Side-chain swaps in a minibinder against a KTSC domain-containing protein

Target, a KTSC domain-containing protein (possibly one domain of it): MKREKVESSVIAAVGYDADLKVLELKFTSGACYRYTQVDELLHARLMTAPSLGRFFDREIRDLKPSEQIG

Starting minibinder, 94 residues: SREEMRERLRRKFPGLSEAEIRRLADALLDVNEEIDEFPPRNPRTPKLSRARERILDGIDAVDEAIANGDAEALRAAIRGKARALRRARRVAAQ

Here is the predicted structure of the unmutated complex.
Amino acid sequence: MKREKVESSVIAAVGYDADLKVLELKFTSGACYRYTQVDELLHARLMTAPSLGRFFDREIRDLKPSEQIG
Amino acid sequence: SREEMRERLRRKFPGLSEAEIRRLADALLDVNEEIDEFPPRNPRTPKLSRARERILDGIDAVDEAIANGDAEALRAAIRGKARALRRARRVAAQ
């Protein structure tokens, strides 16, 4: 999945696959995670949030199935 | 990565030396590695939830300082985030 760089001190890049409802996050630490069950509206809200890190922590991290992939 | 963070800081802070950029990037990454390792939200441990909110406040302060190109604010925000992380670890150990 292709990831796009974003302006955040904690999230380095975000990738999304609308067909699979899969979000990939690369953190500035170098860790990479895959989150499933992320629909297009949730992805759009993340990408337009005033704070990507806060939105991720509140709306995704503990609410969506996840798997570390790197 | 450390290189990606350095490149971003060079772009946002063109007046800083390479040594200053490296120091800021290293300090920032030392306090940033732990968002993906935050304790899960747990309604039965509200002290942990509040401690996590303080870390998020620190993240926002860092991001605002970088967006503004304000090196003094960035140094202060990094120190504040480090304190929030230490407090969160103490709460989690109780």

The site comprised two target loops, Glu7 to Val10 and Thr28 to Ser29, and a charged helical stretch from Arg54 to Asp62. The binder met it with helices 1 to 3. The structures and binding effects described here were computed, so they are plausible estimates rather than measurements. Each variant was built on, and compared with, the best design so far, called the working design.

(1) Asp36 to Met in helix 2 was paired with Leu56 to Trp in helix 3. Asp36 had grazed target Phe27 and its surroundings, and Leu56 had rested on target Arg54 and Asp57. The modelled interaction got stronger, and both swaps were kept. Met36 packed against target Phe27, while Trp56 added hydrogen bonds and reached target Val10 and Gly53. A nonpolar residue plausibly suited Phe27 better than a carboxylate, although either swap could have contributed.

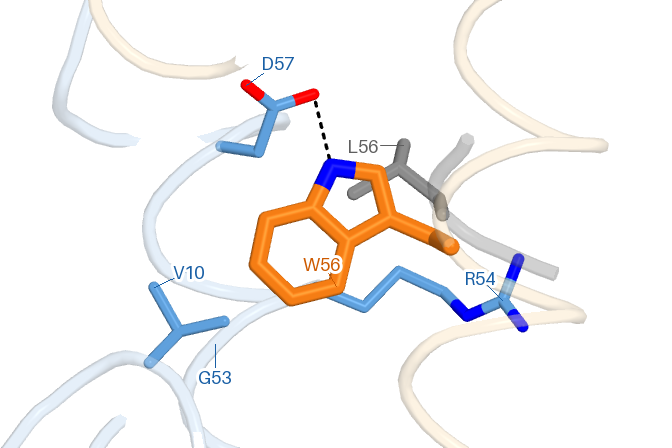
Leu56 to Trp with target Val10, Gly53, Arg54 and Asp57, showing the old side chain in gray, the new in orange and target residues in blue. These views use one predicted model apiece and draw its polar contacts as dashes; a bond that most other predictions lack is treated as absent in the text.

(2) Asp63 to Asn changed a helix 3 residue that lay against target Ser8 and Ser9 and hydrogen-bonded to the latter. This was predicted to diminish binding. Asn63 kept the hydrogen bonds but lost the packing, suggesting that the loop held a carboxylate more snugly than an amide.

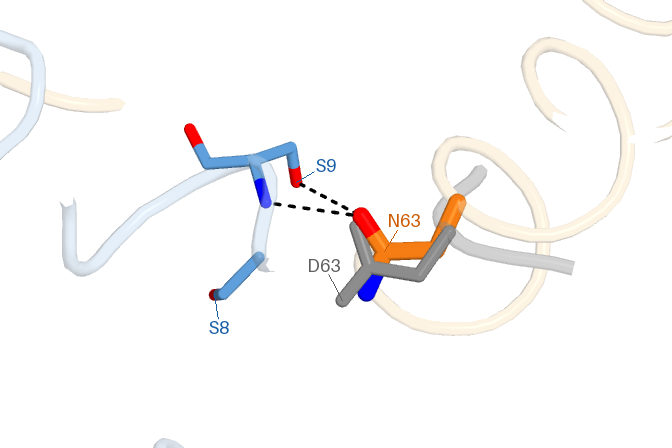
Asp63 to Asn beside target Ser8 and Ser9.

(3) Phe38 to Val accompanied Glu53 to Met. The Phe38 backbone had hydrogen-bonded to target Arg61, and Glu53 had formed salt bridges with target Arg54 and Arg58. The variant came out behind in the prediction. Val38 retained the backbone bond, whereas Met53 merely leaned on target Asp57, making lost charge pairing a possible cause.

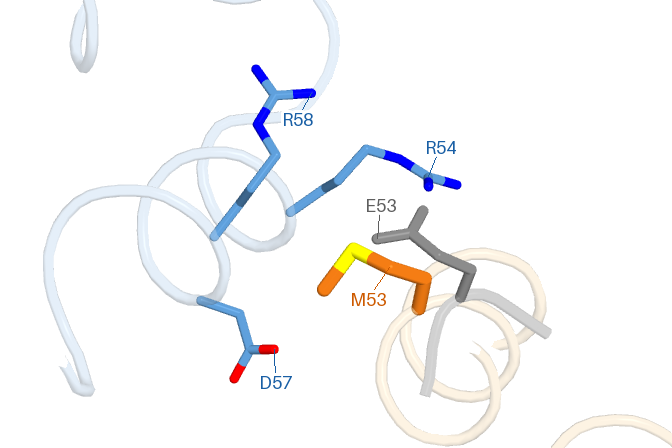
Glu53 to Met with target Arg54, Asp57 and Arg58.

(4) Arg22 to Asn altered a helix 2 position with no lasting target contact. Predicted binding stayed about level, presumably because Asn22 also lay outside the interface.

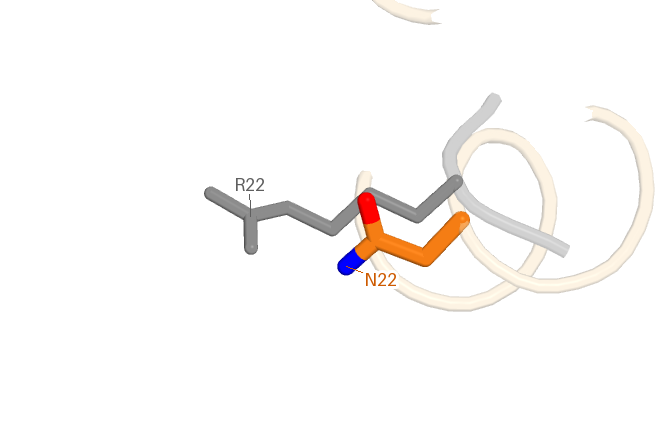
Arg22 to Asn, with no target residue near enough to draw.

(5) Ile35 to Met, Phe38 to Lys and Arg52 to Lys came together. Ile35 had brushed target Arg61, Phe38 had bonded to it through the backbone, and Arg52 had paired with target Asp57 and Asp62. The result was a poorer predicted binder. Met35 took over the bond to Arg61 from position 38, and Lys52 kept the salt bridges but lost a hydrogen bond to the target Asp57 backbone. No single swap could be blamed.

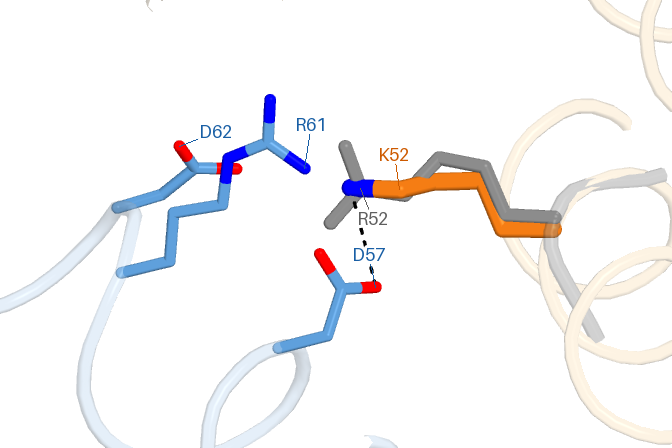
Arg52 to Lys with target Asp57, Arg61 and Asp62.

(6) Ala51 to Pro was combined with Trp56 to Leu. Ala51 had no regular partner, while Trp56 had covered target Val10, Gly53, Arg54 and Asp57. The prediction hardly moved. Pro51 stayed clear of the target, and Leu56 touched only target Arg54 and Asp57. The ring's extra contacts thus seemed dispensable, pointing tentatively to Met36 for the first variant's gain.

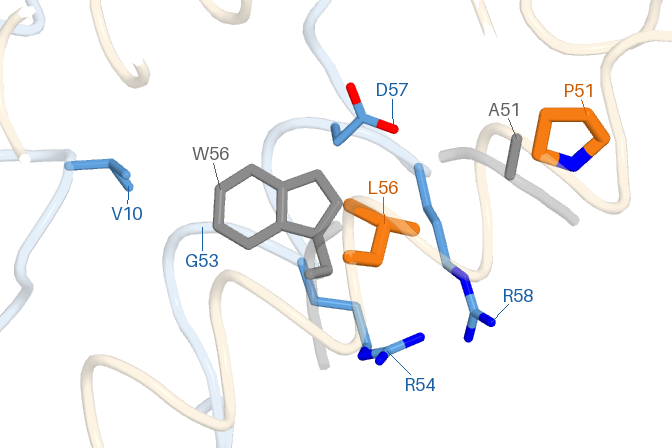
Trp56 to Leu and Ala51 to Pro with target Val10, Gly53, Arg54, Asp57 and Arg58.

(7) The swaps were Ile35 to Val, Phe38 to Ile and Val62 to Leu. The first two positions had adjoined target Arg61, and Val62 had skimmed target Ser9. Modelled binding was essentially unchanged. Val35 nestled against target Val10, Phe27 and Phe56, Ile38 kept the backbone bond, and Leu62 found no partner. Helix 1 lost contacts with target Ser8 and Thr28, perhaps offsetting the new packing.

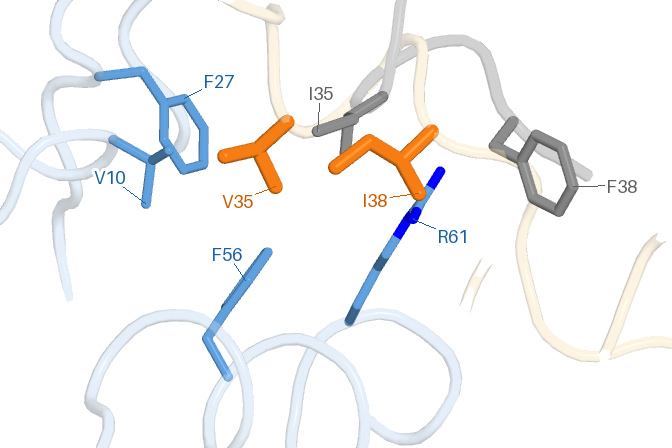
Ile35 to Val and Phe38 to Ile with target Val10, Phe27, Phe56 and Arg61.

(8) Arg8 to Leu joined Trp56 to His and Asp63 to Asn. Arg8, in helix 1, had engaged target Glu7 and the Ser8 backbone, Trp56 the target helix and Val10, and Asp63 the target's Ser8 and Ser9. The modelled interaction got far weaker, and no reliable arrangement emerged. Losing the Glu7 salt bridge may have compounded the cost of Asn63, with the share of His56 unknown.

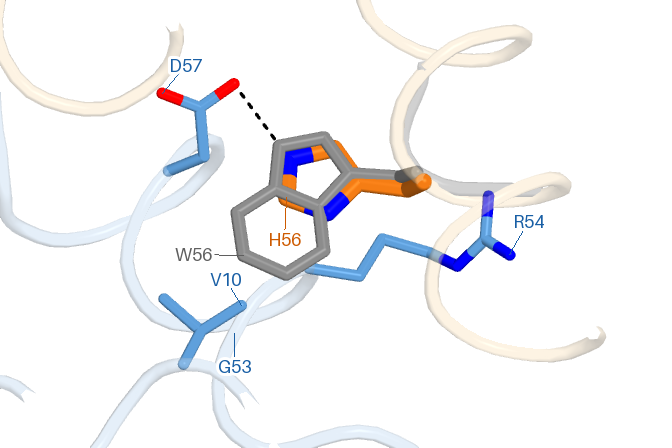
Trp56 to His with target Val10, Gly53, Arg54 and Asp57.

(9) Trp56 to Met replaced the ring spanning target Val10, Gly53, Arg54 and Asp57. The variant drew level in the prediction. Like leucine, Met56 packed only against target Arg54 and Asp57, which apparently sufficed.

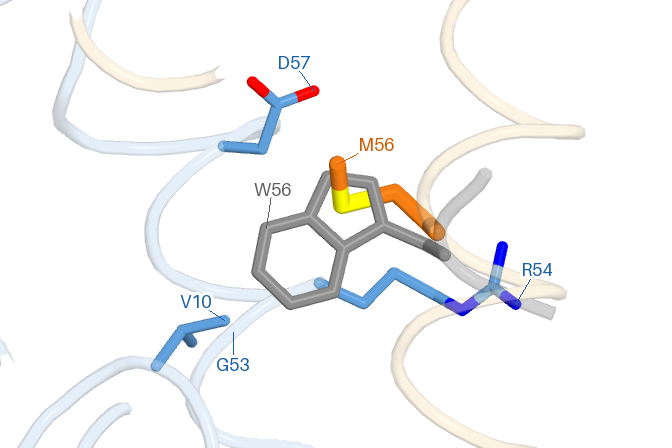
Trp56 to Met with target Val10, Gly53, Arg54 and Asp57.

(10) Ser1 to Thr changed the binder's first residue, which shared a backbone-to-backbone hydrogen bond with target Thr28. Predicted binding diminished. Thr1 only grazed target Lys26 and Thr28, possibly because its branched side chain hindered the backbone's approach.

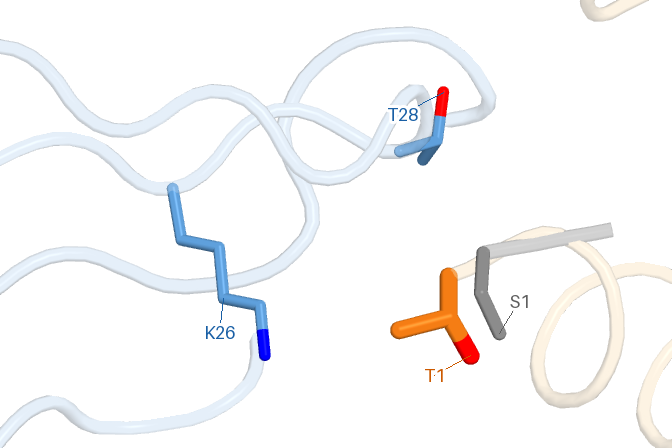
Ser1 to Thr near target Lys26 and Thr28.

(11) Ile35 to Glu, Arg52 to Glu and Asp60 to Pro were made at once. Ile35 had bordered target Arg61, Arg52 had bridged target Asp57 and Asp62, and Asp60 had bonded to target Ser51 and Arg54. This was a far poorer predicted binder, without a dependable placement. Likely contributors were repulsion between Glu52 and the target aspartates, and a proline that removed polar contacts while straining helix 3.

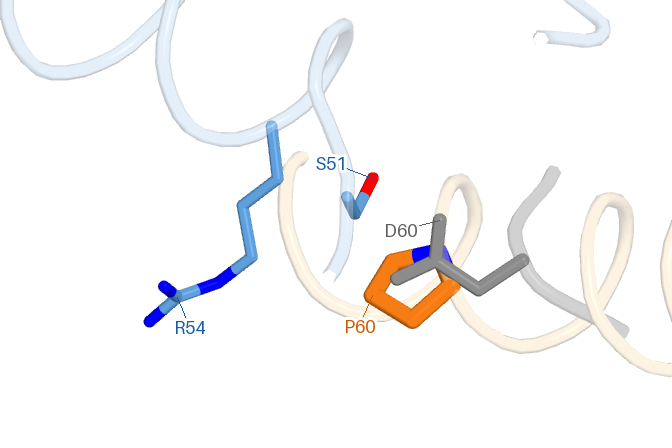
Asp60 to Pro with target Ser51 and Arg54.

(12) Asn32 to Gly came with Glu53 to Leu and Asp63 to Pro. Asn32 had hydrogen-bonded to target Ser9 and Thr28, Glu53 had paired with target Arg54 and Arg58, and Asp63 had held target Ser8 and Ser9. The modelled interaction weakened. The new residues made glancing contact at most, and added packing by binder Ile35 and Met36 on target Phe56 apparently could not replace the polar links.

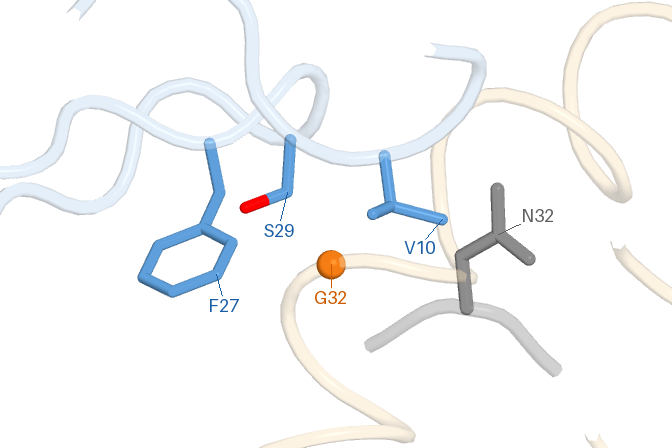
Asn32 to Gly with target Val10, Phe27 and Ser29, the old binder overlaid on the new pose.

(13) Pro39 to Leu changed a residue late in helix 2 that lightly touched target Arg61. The swap was predicted to boost binding and entered the working design. Leu39 packed against Arg61, probably using the hydrocarbon part of that side chain. Removing a helical proline may also have helped.

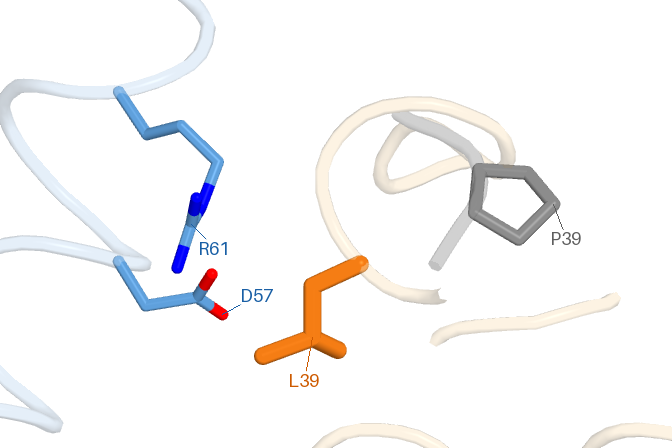
Pro39 to Leu with target Asp57 and Arg61, the old binder overlaid on the new pose.

(14) This variant carried Pro40 to Ile, Trp56 to Lys and binder Asp57 to Gly. Pro40 had skimmed target Arg61, Trp56 had lain across the target helix and Val10, and binder Asp57 had paired with target Arg54. It came out far behind in the prediction, leaving the new contacts uncertain. Putting a positive charge beside Arg54 while removing an acidic partner was a plausible cause.

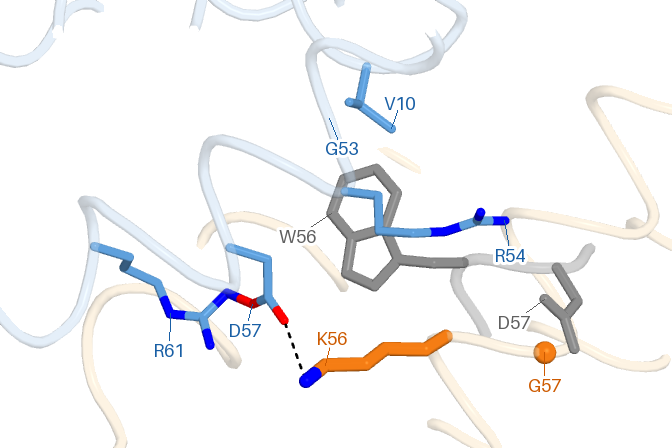
Trp56 to Lys and binder Asp57 to Gly with target Val10, Gly53, Arg54, Asp57 and Arg61.

(15) Leu28 to Met was grouped with Pro40 to Ala and Ala51 to Pro. Leu28 and Pro40 had faintly touched target Ser9 and Arg61, respectively, while Ala51 stood apart. The variant was a better predicted binder and became the working design. Met28 settled against target Ser9, and binder Arg8 against target Glu7, while Ala40 and Pro51 gained no contacts. Closer packing on that loop may have helped, but no swap was tested alone.

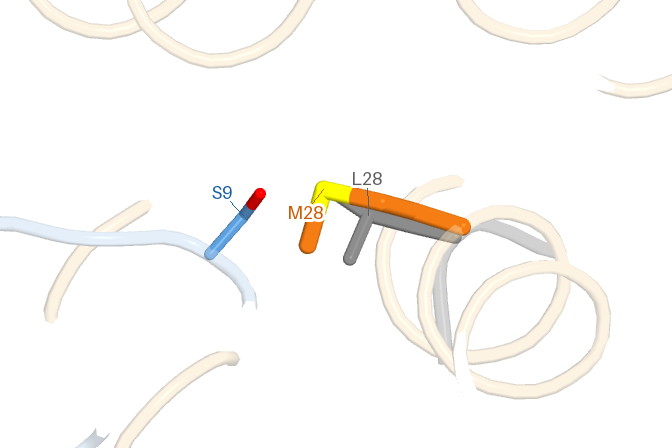
Leu28 to Met beside target Ser9.

(16) Arg50 to Glu reversed a helix 3 charge that had no consistent target partner. The modelled interaction remained much the same, probably because Glu50 had none either.

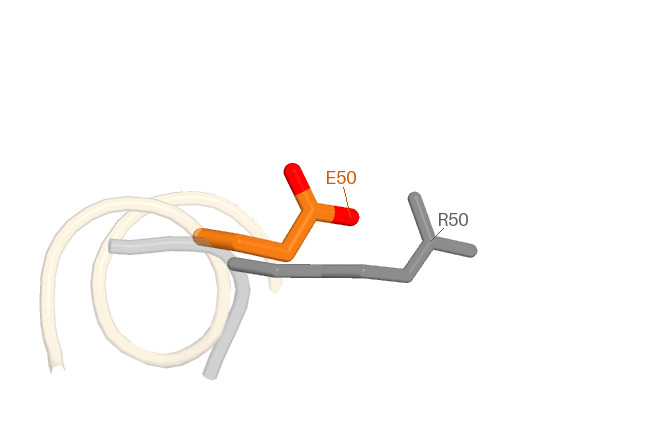
Arg50 to Glu, with no target residue in drawing range.

(17) Ala84 to Leu enlarged a helix 4 residue away from the interface. It made little difference to predicted binding, consistent with Leu84 also staying off the target.

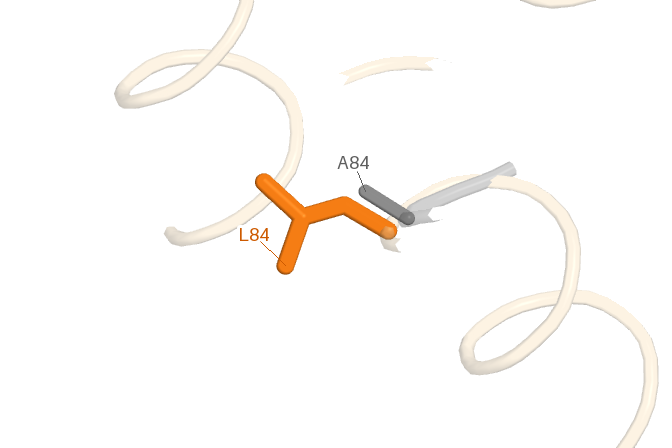
Ala84 to Leu, with no target residue close enough to show.

(18) Ala40 to Glu, Trp56 to Thr and Asp60 to Glu were combined. Ala40 had brushed target Arg61, Trp56 had reached from the target helix to Val10, and Asp60 had linked target Ser51 and Arg54. Predicted binding fell sharply. Glu40 grazed target Tyr33 and Gln68, Thr56 stayed on the target helix but lost Val10 and Gly53, and Glu60 kept its salt bridge but lost target Ser51. Binder Arg52 and Asp63 also lost contacts, suggesting a wider disturbance of the fit.

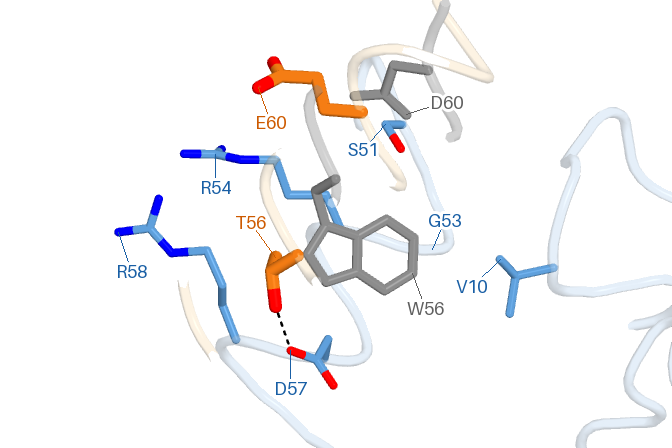
Trp56 to Thr and Asp60 to Glu with target Val10, Ser51, Gly53, Arg54, Asp57 and Arg58.

The best design was variant 15, a far better predicted binder than the start, having acquired Met28, Met36, Leu39, Ala40, Pro51 and Trp56.

Final sequence: SREEMRERLRRKFPGLSEAEIRRLADAMLDVNEEIMEFLARNPRTPKLSRPRERIWDGIDAVDEAIANGDAEALRAAIRGKARALRRARRVAAQ

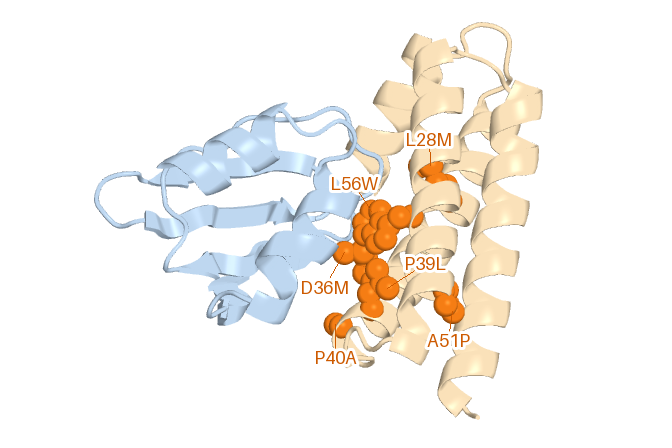
The final complex, with the target pale blue, the binder pale orange and side chains that differ from the start as orange spheres.

Overall, the predictions favored matched charges around nonpolar packing. On the target's Glu7 to Ser9 loop, they favored a basic residue at binder position 8, a hydrogen-bonding one at 32, and aspartate over asparagine at 63. On the target helix, they favored acids at binder positions 53, 57 and 60 around target Arg54, and arginine at 52 facing target Asp57, joined in the final model by binder Arg44. Nonpolar side chains suited binder position 36 against target Val10 and Phe27, 59 against Val10, 39 near Arg61 and possibly 28 against Ser9. At binder position 56, Trp, Leu and Met fared similarly.

The predictions disfavored threonine at position 1, as well as variants that stripped the charge pairs, put His, Lys or Thr at 56, or placed proline at 60 or 63. Those broader warnings rested on combined swaps and were therefore less certain for any one residue.